Researcher: An arginine on one of the target's strands stands out at this site, near a helix bearing a lysine and small nonpolar residues. The target is an FeS cluster biogenesis domain-containing protein from Lactobacillaceae, and the binder is a nanobody, numbered sequentially along its chain.

Target: MKLSMSSDAKTKIAAVMGPNQRLLLSFDDGVGPFSNVGYCSLDTSFDLIIVDKDALTPDYDAMIDSDLGPVAVKGYSKTYMSEHMQLTENTTFHTLQLTGDSEQLDPNVQIRVMSGSTAE

Starting nanobody: QVQLQESGGGLVQPGGSLRLSCSASGSFRSIHAGGWYRQALGKQRELVANINNRGTTNYIDSVKGRFTISRDNAKNMVYLQMNSLKPEDTAVYFCNAFLIPPDDPYRLDNYWGQGTQVTVSS

In silico complex, binder last:
Amino acid sequence: MKLSMSSDAKTKIAAVMGPNQRLLLSFDDGVGPFSNVGYCSLDTSFDLIIVDKDALTPDYDAMIDSDLGPVAVKGYSKTYMSEHMQLTENTTFHTLQLTGDSEQLDPNVQIRVMSGSTAE
Amino acid sequence: QVQLQESGGGLVQPGGSLRLSCSASGSFRSIHAGGWYRQALGKQRELVANINNRGTTNYIDSVKGRFTISRDNAKNMVYLQMNSLKPEDTAVYFCNAFLIPPDDPYRLDNYWGQGTQVTVSS
């Protein structure tokens, strides 16, 4: 399972990420310390989360390959992903878009920066 | 409602200097990262330089040693000092910033300025 990134998307992520940080691709179903929709929500989306390399993220128990190196994910969230995914920047709205093999997965991937969080 | 306002553009001779300023105003906690992009006529917008919340800078190769990005956190300002300007630096320059909103200390919201014209011509 691979996440490719356009040069514009890589530039956007590099603008906000430091050298001792790492990426999570977070399916936001209300589970984990970085959820912005709360538990038991039916509203689903993907976030790109930047954490310190030493942050404890036990809910992000699987890895996928990407153009920026390994990206941690919630293992069960792979059912909402494709074998090949692409992160691109929309040229009109300058938002990050996540697309899969046959469909758009999220038209507006939000970027979140967190430090020192302990996952549940 | 957040606004980014650029200033300092204009017409300058080759070898000249300009200093661009970007002022962030409105409701936000802080600037997480700032940057300058440019778009020449008929071309795609491209990164010029960026600066993160720790002061780490990045530049495209064509401007290294000539341009310096900086920020003033107390004034919510991002600057681009442009020296040794060349005709190929002619473009509209856009401020870009990632701001942390007042209601979520972890979310980054991306904003763009309207742009300021820089023209380097004899």

Modeller: All structures and binding outcomes here are predictions from a modelled interface, not measurements.

Researcher: The first trial is L108F in the binder's CDR3. The leucine rests against the target's V16, I111 and V113, and its backbone hydrogen-bonds to that of I111. What happens?

Modeller: It is predicted to diminish binding sharply. The model cannot place the variant reliably, perhaps because a rigid ring is too bulky for this nonpolar patch. Leucine stays.

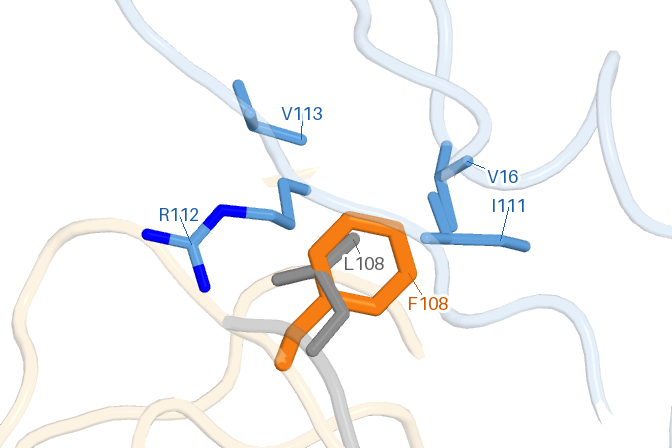
L108F on the earlier pose near target V16, I111, R112 and V113, with the old side chain gray, the new one orange and target residues blue. The close-ups each come from a single predicted structure, whose polar contacts are dashed; only those that persist from model to model count as bonds in the text.

Researcher: The binder's D104, also in CDR3, forms a salt bridge with that arginine, R112. What about D104S?

Modeller: The variant is far less likely to bind, by the model, and has no dependable pose. Serine is uncharged, so losing the bridge is the likely cause.

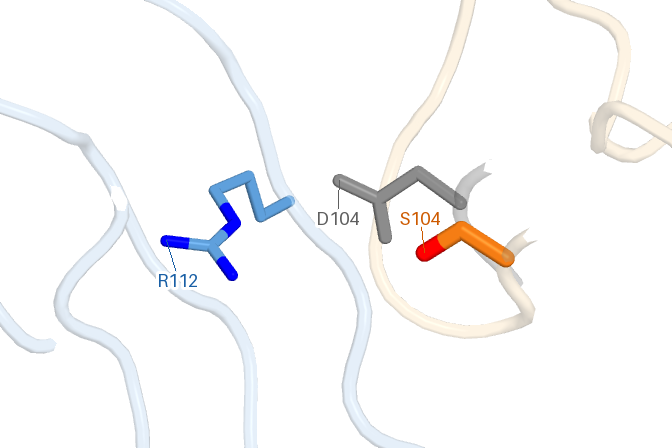
D104S beside target R112.

Researcher: And D104Q, which puts a longer amide in place of the acid facing R112?

Modeller: Predicted binding again falls steeply, with the placement uncertain. Glutamine can hydrogen-bond, but that apparently cannot replace a negative charge. Aspartate stays.

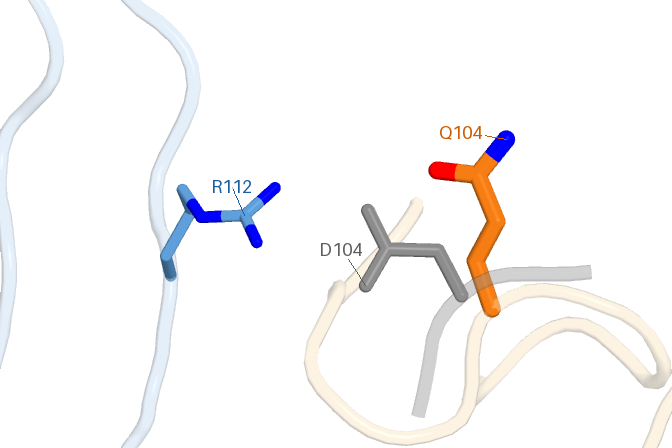
D104Q on the earlier pose, beside target R112.

Researcher: The binder's N50, in CDR2, only grazes the target's A15. How does N50L fare?

Modeller: It is predicted to diminish binding greatly and is dropped. No convincing complex emerges, and so faint an original contact does not explain why.

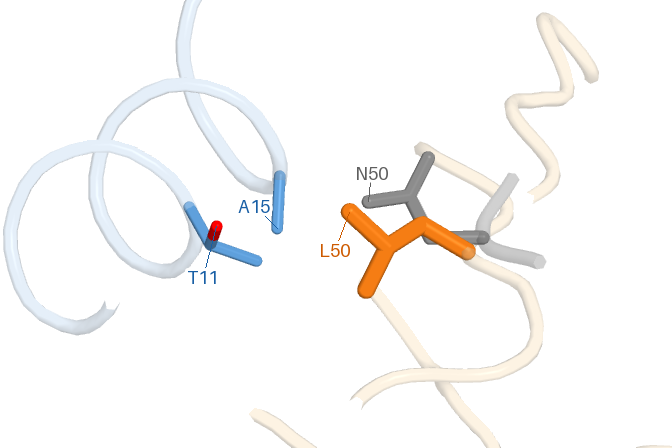
N50L near target T11 and A15.

Researcher: In CDR1, the binder's H32 lies against the target's V16 and V113 and hydrogen-bonds to the V16 backbone. What does H32F do?

Modeller: It is predicted to boost binding, giving the best design so far. Phenylalanine loses the hydrogen bond but still meets both valines. A flat, nonpolar ring probably suits them better than histidine's polar one.

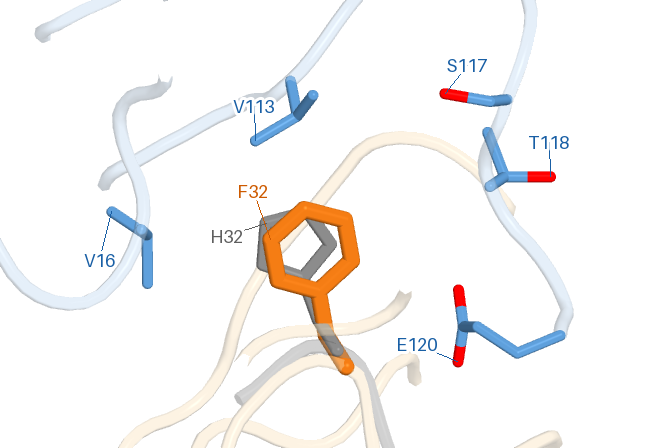
H32F with target V16, V113, S117, T118 and E120.

Researcher: With F32 carried forward, what about P105N? This CDR3 proline has no lasting contact with the target.

Modeller: Binding becomes much less likely in the model, and the pose is unreliable. Contacts offer no explanation, though proline may hold the loop in shape next to D104. It stays.

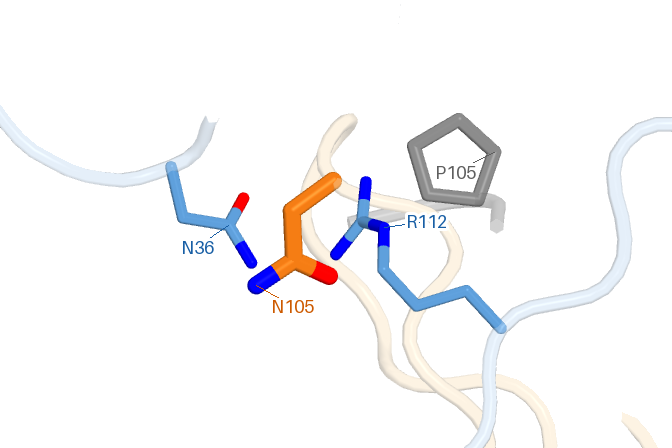
P105N on the earlier pose, near target N36 and R112.

Researcher: In this design the binder's L108 touches the target's V16 and V113 and keeps its backbone bond to I111. How about L108V?

Modeller: The variant is more likely to bind, by the model, and becomes the best design so far. Valine retains those contacts and also nestles against I111. Its compact, branched shape favors an extended backbone, which may help it pair with the target's strand. That would fit phenylalanine being too large.

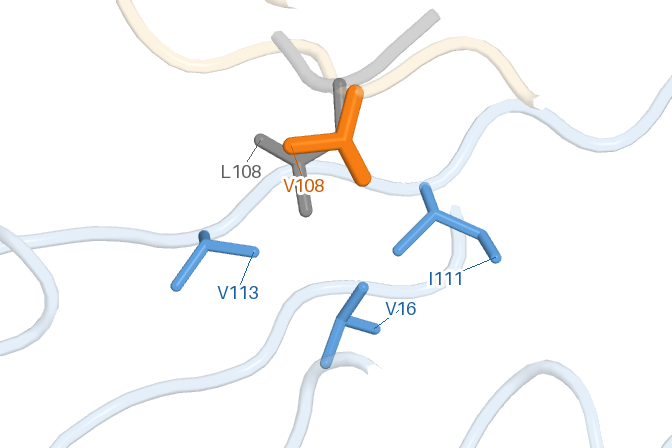
L108V among target V16, I111 and V113.

Researcher: The next trial combines F32D, Y106D and N110Y. F32 covers the target's V16 and V113. In CDR3, Y106 leans on the target's M114 and pairs backbones with V113, while N110 hydrogen-bonds to K12. What is the result?

Modeller: Together they are predicted to diminish binding severely, and none is kept. No trustworthy pose remains. Placing acids against nonpolar residues is plausibly costly, as is disturbing the bond to K12, but no single mutation can be blamed.

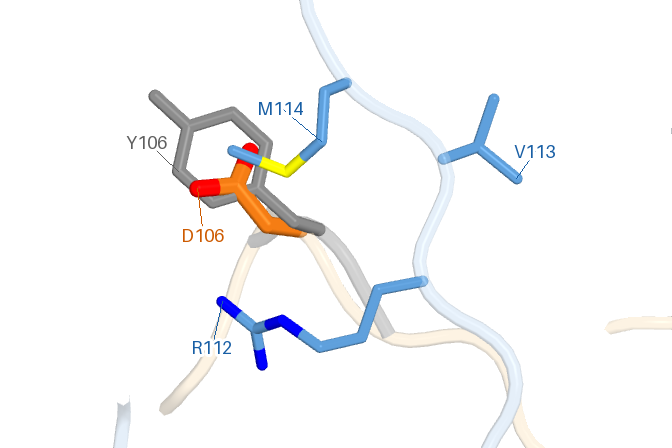
Y106D on the earlier pose, with target R112, V113 and M114.

Researcher: The binder's A33, in CDR1, just brushes the target's A15. What about A33L?

Modeller: The model makes this variant far less likely to bind, so alanine stays. The complex is poorly defined, and the contacts give no clear reason.

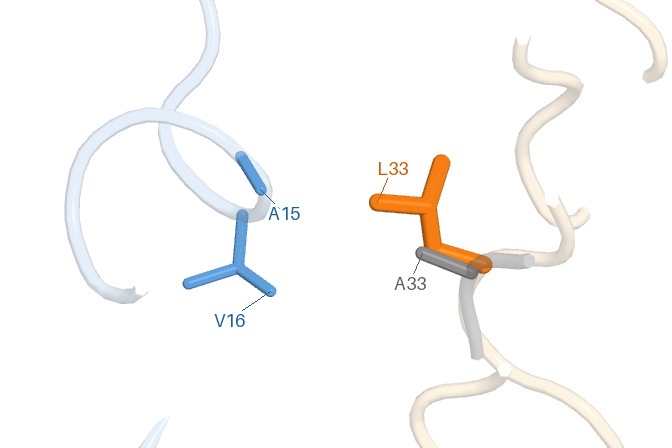
A33L near target A15 and V16.

Researcher: And N52D in CDR2, where the asparagine has no consistent target contact?

Modeller: A large loss of binding is predicted, with no reliable placement, so it is discarded. An unpartnered charge could be unfavorable, but the contacts do not establish that.

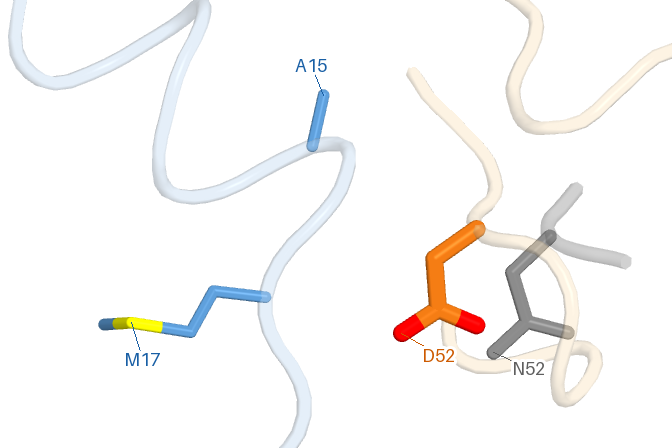
N52D near target A15 and M17.

Researcher: What does F32P do to the binder position that covers the target's V16 and V113?

Modeller: It is predicted to diminish binding heavily and is not kept. The pose becomes uncertain. Proline lacks the broad aromatic face and may also distort CDR1.

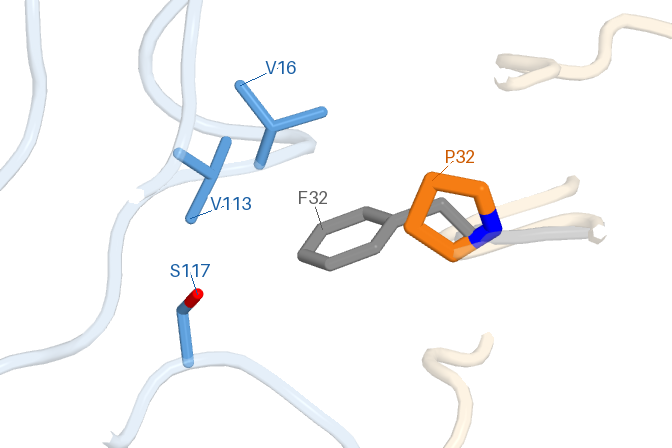
F32P on the earlier pose, near target V16, V113 and S117.

Researcher: The binder's D104 still forms its salt bridge with the target's R112. How does D104A fare?

Modeller: It is much less likely to bind, by the model, and finds no settled position. Serine, glutamine and alanine differ in size and polarity but all lack charge, which points to the salt bridge as the reason to keep aspartate.

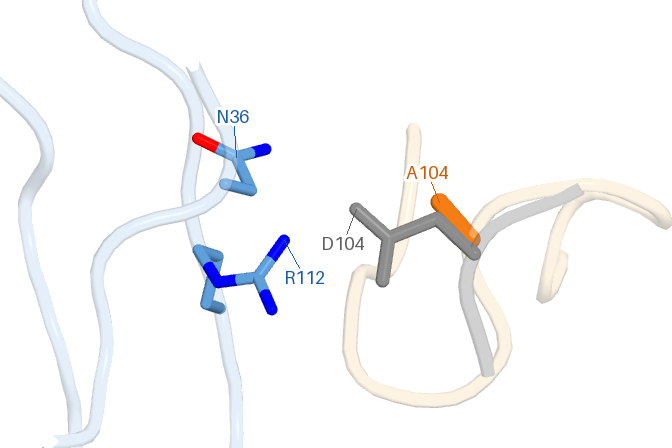
D104A on the earlier pose, near target N36 and R112.

Researcher: What about F32I, offering the target's V16 and V113 a branched side chain in place of the ring?

Modeller: Predicted binding drops a long way, and F32 stays. With no credible pose the reason is an inference, but being nonpolar seems insufficient. Histidine and phenylalanine, which both hold the interface, share a flat ring.

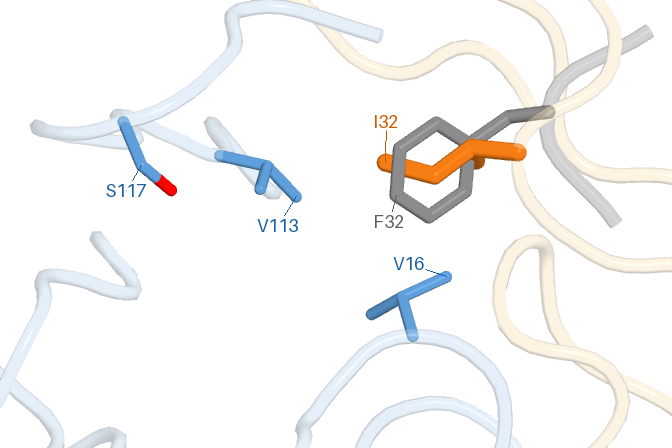
F32I near target V16, V113 and S117.

Researcher: Now A33L, I100T and N110E come together. The binder's A33 skims the target's A15, I100 in CDR3 has no steady partner, and N110 hydrogen-bonds to the target's K12. What happens?

Modeller: The combination is predicted to boost binding and becomes the best design so far. L33 sits against A15, while T100 remains without a regular contact. E110 lies along K12 and forms a salt bridge with it, although the target's like-charged E89 is close. The bridge is a plausible contributor, but neither N110E nor I100T appears alone. A33L by itself is strongly unfavorable in the model, so its effect seems to depend on the accompanying mutations.

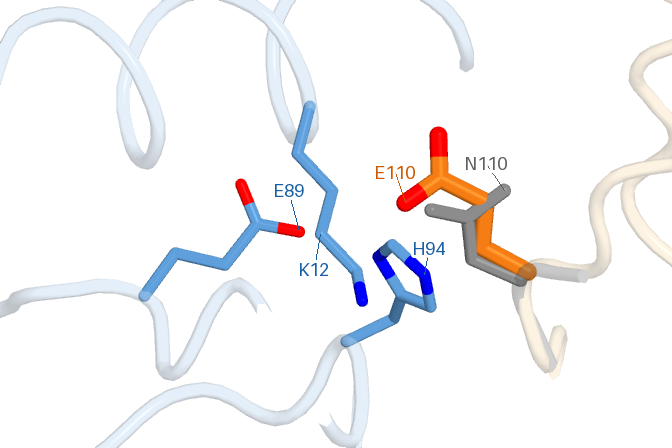
N110E with target K12, E89 and H94.

Researcher: What about L99I? This CDR3 leucine makes no persistent contact with the target.

Modeller: Predicted binding is essentially unchanged, so leucine stays. Isoleucine does not engage the target steadily either, and the similar side chain probably alters little.

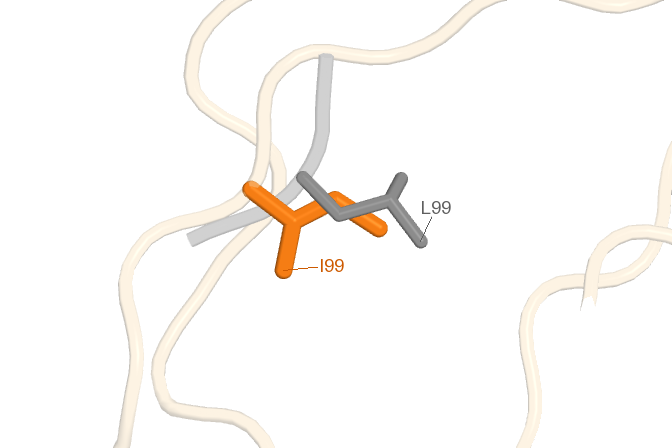
L99I, with no target residue close enough to draw.

Researcher: Which design is best overall?

Modeller: The one carrying H32F, A33L, I100T, L108V and N110E. It is far more likely to bind than the start, by the model, though its predicted interface is only moderately confident.

Final nanobody: QVQLQESGGGLVQPGGSLRLSCSASGSFRSIFLGGWYRQALGKQRELVANINNRGTTNYIDSVKGRFTISRDNAKNMVYLQMNSLKPEDTAVYFCNAFLTPPDDPYRVDEYWGQGTQVTVSS

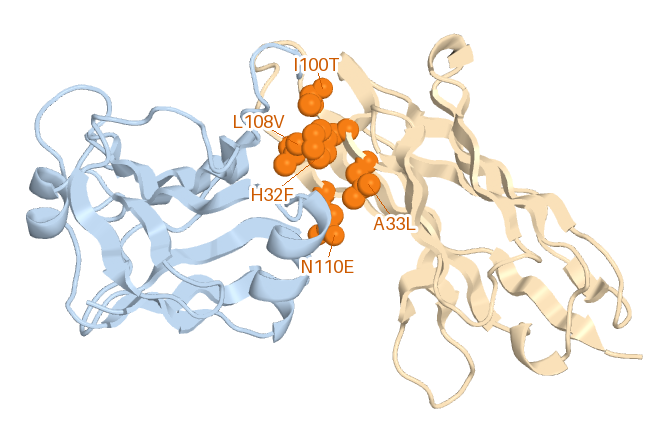
The final complex, with the target pale blue, the binder pale orange and side chains that differ from the start as orange spheres.

Researcher: So what does this target want from a binder?

Modeller: The predictions favor nonpolar side chains of the right shape around the target's V16 and V113: an aromatic ring at binder position 32 and a compact valine at 108. The binder's F98 covers the helix at K12, A15 and V16. CDR3 pairs with the target's strand through backbone bonds from Y106 to V113 and from V108 to I111. At the edges, the binder's Y106 meets R112 and M114, its R107 meets Q110, and its framework W112 meets H94.

They also favor an acid at binder position 104 facing the target's R112. A glutamate at 110 facing K12 is supported only in combination with L33 and T100. They disfavor neutral residues at 104, phenylalanine at 108, proline or isoleucine at 32, and A33L alone. The binder's N50, N52 and P105 are best left as they are, since the mutation at each is predicted to be costly despite little or no direct contact.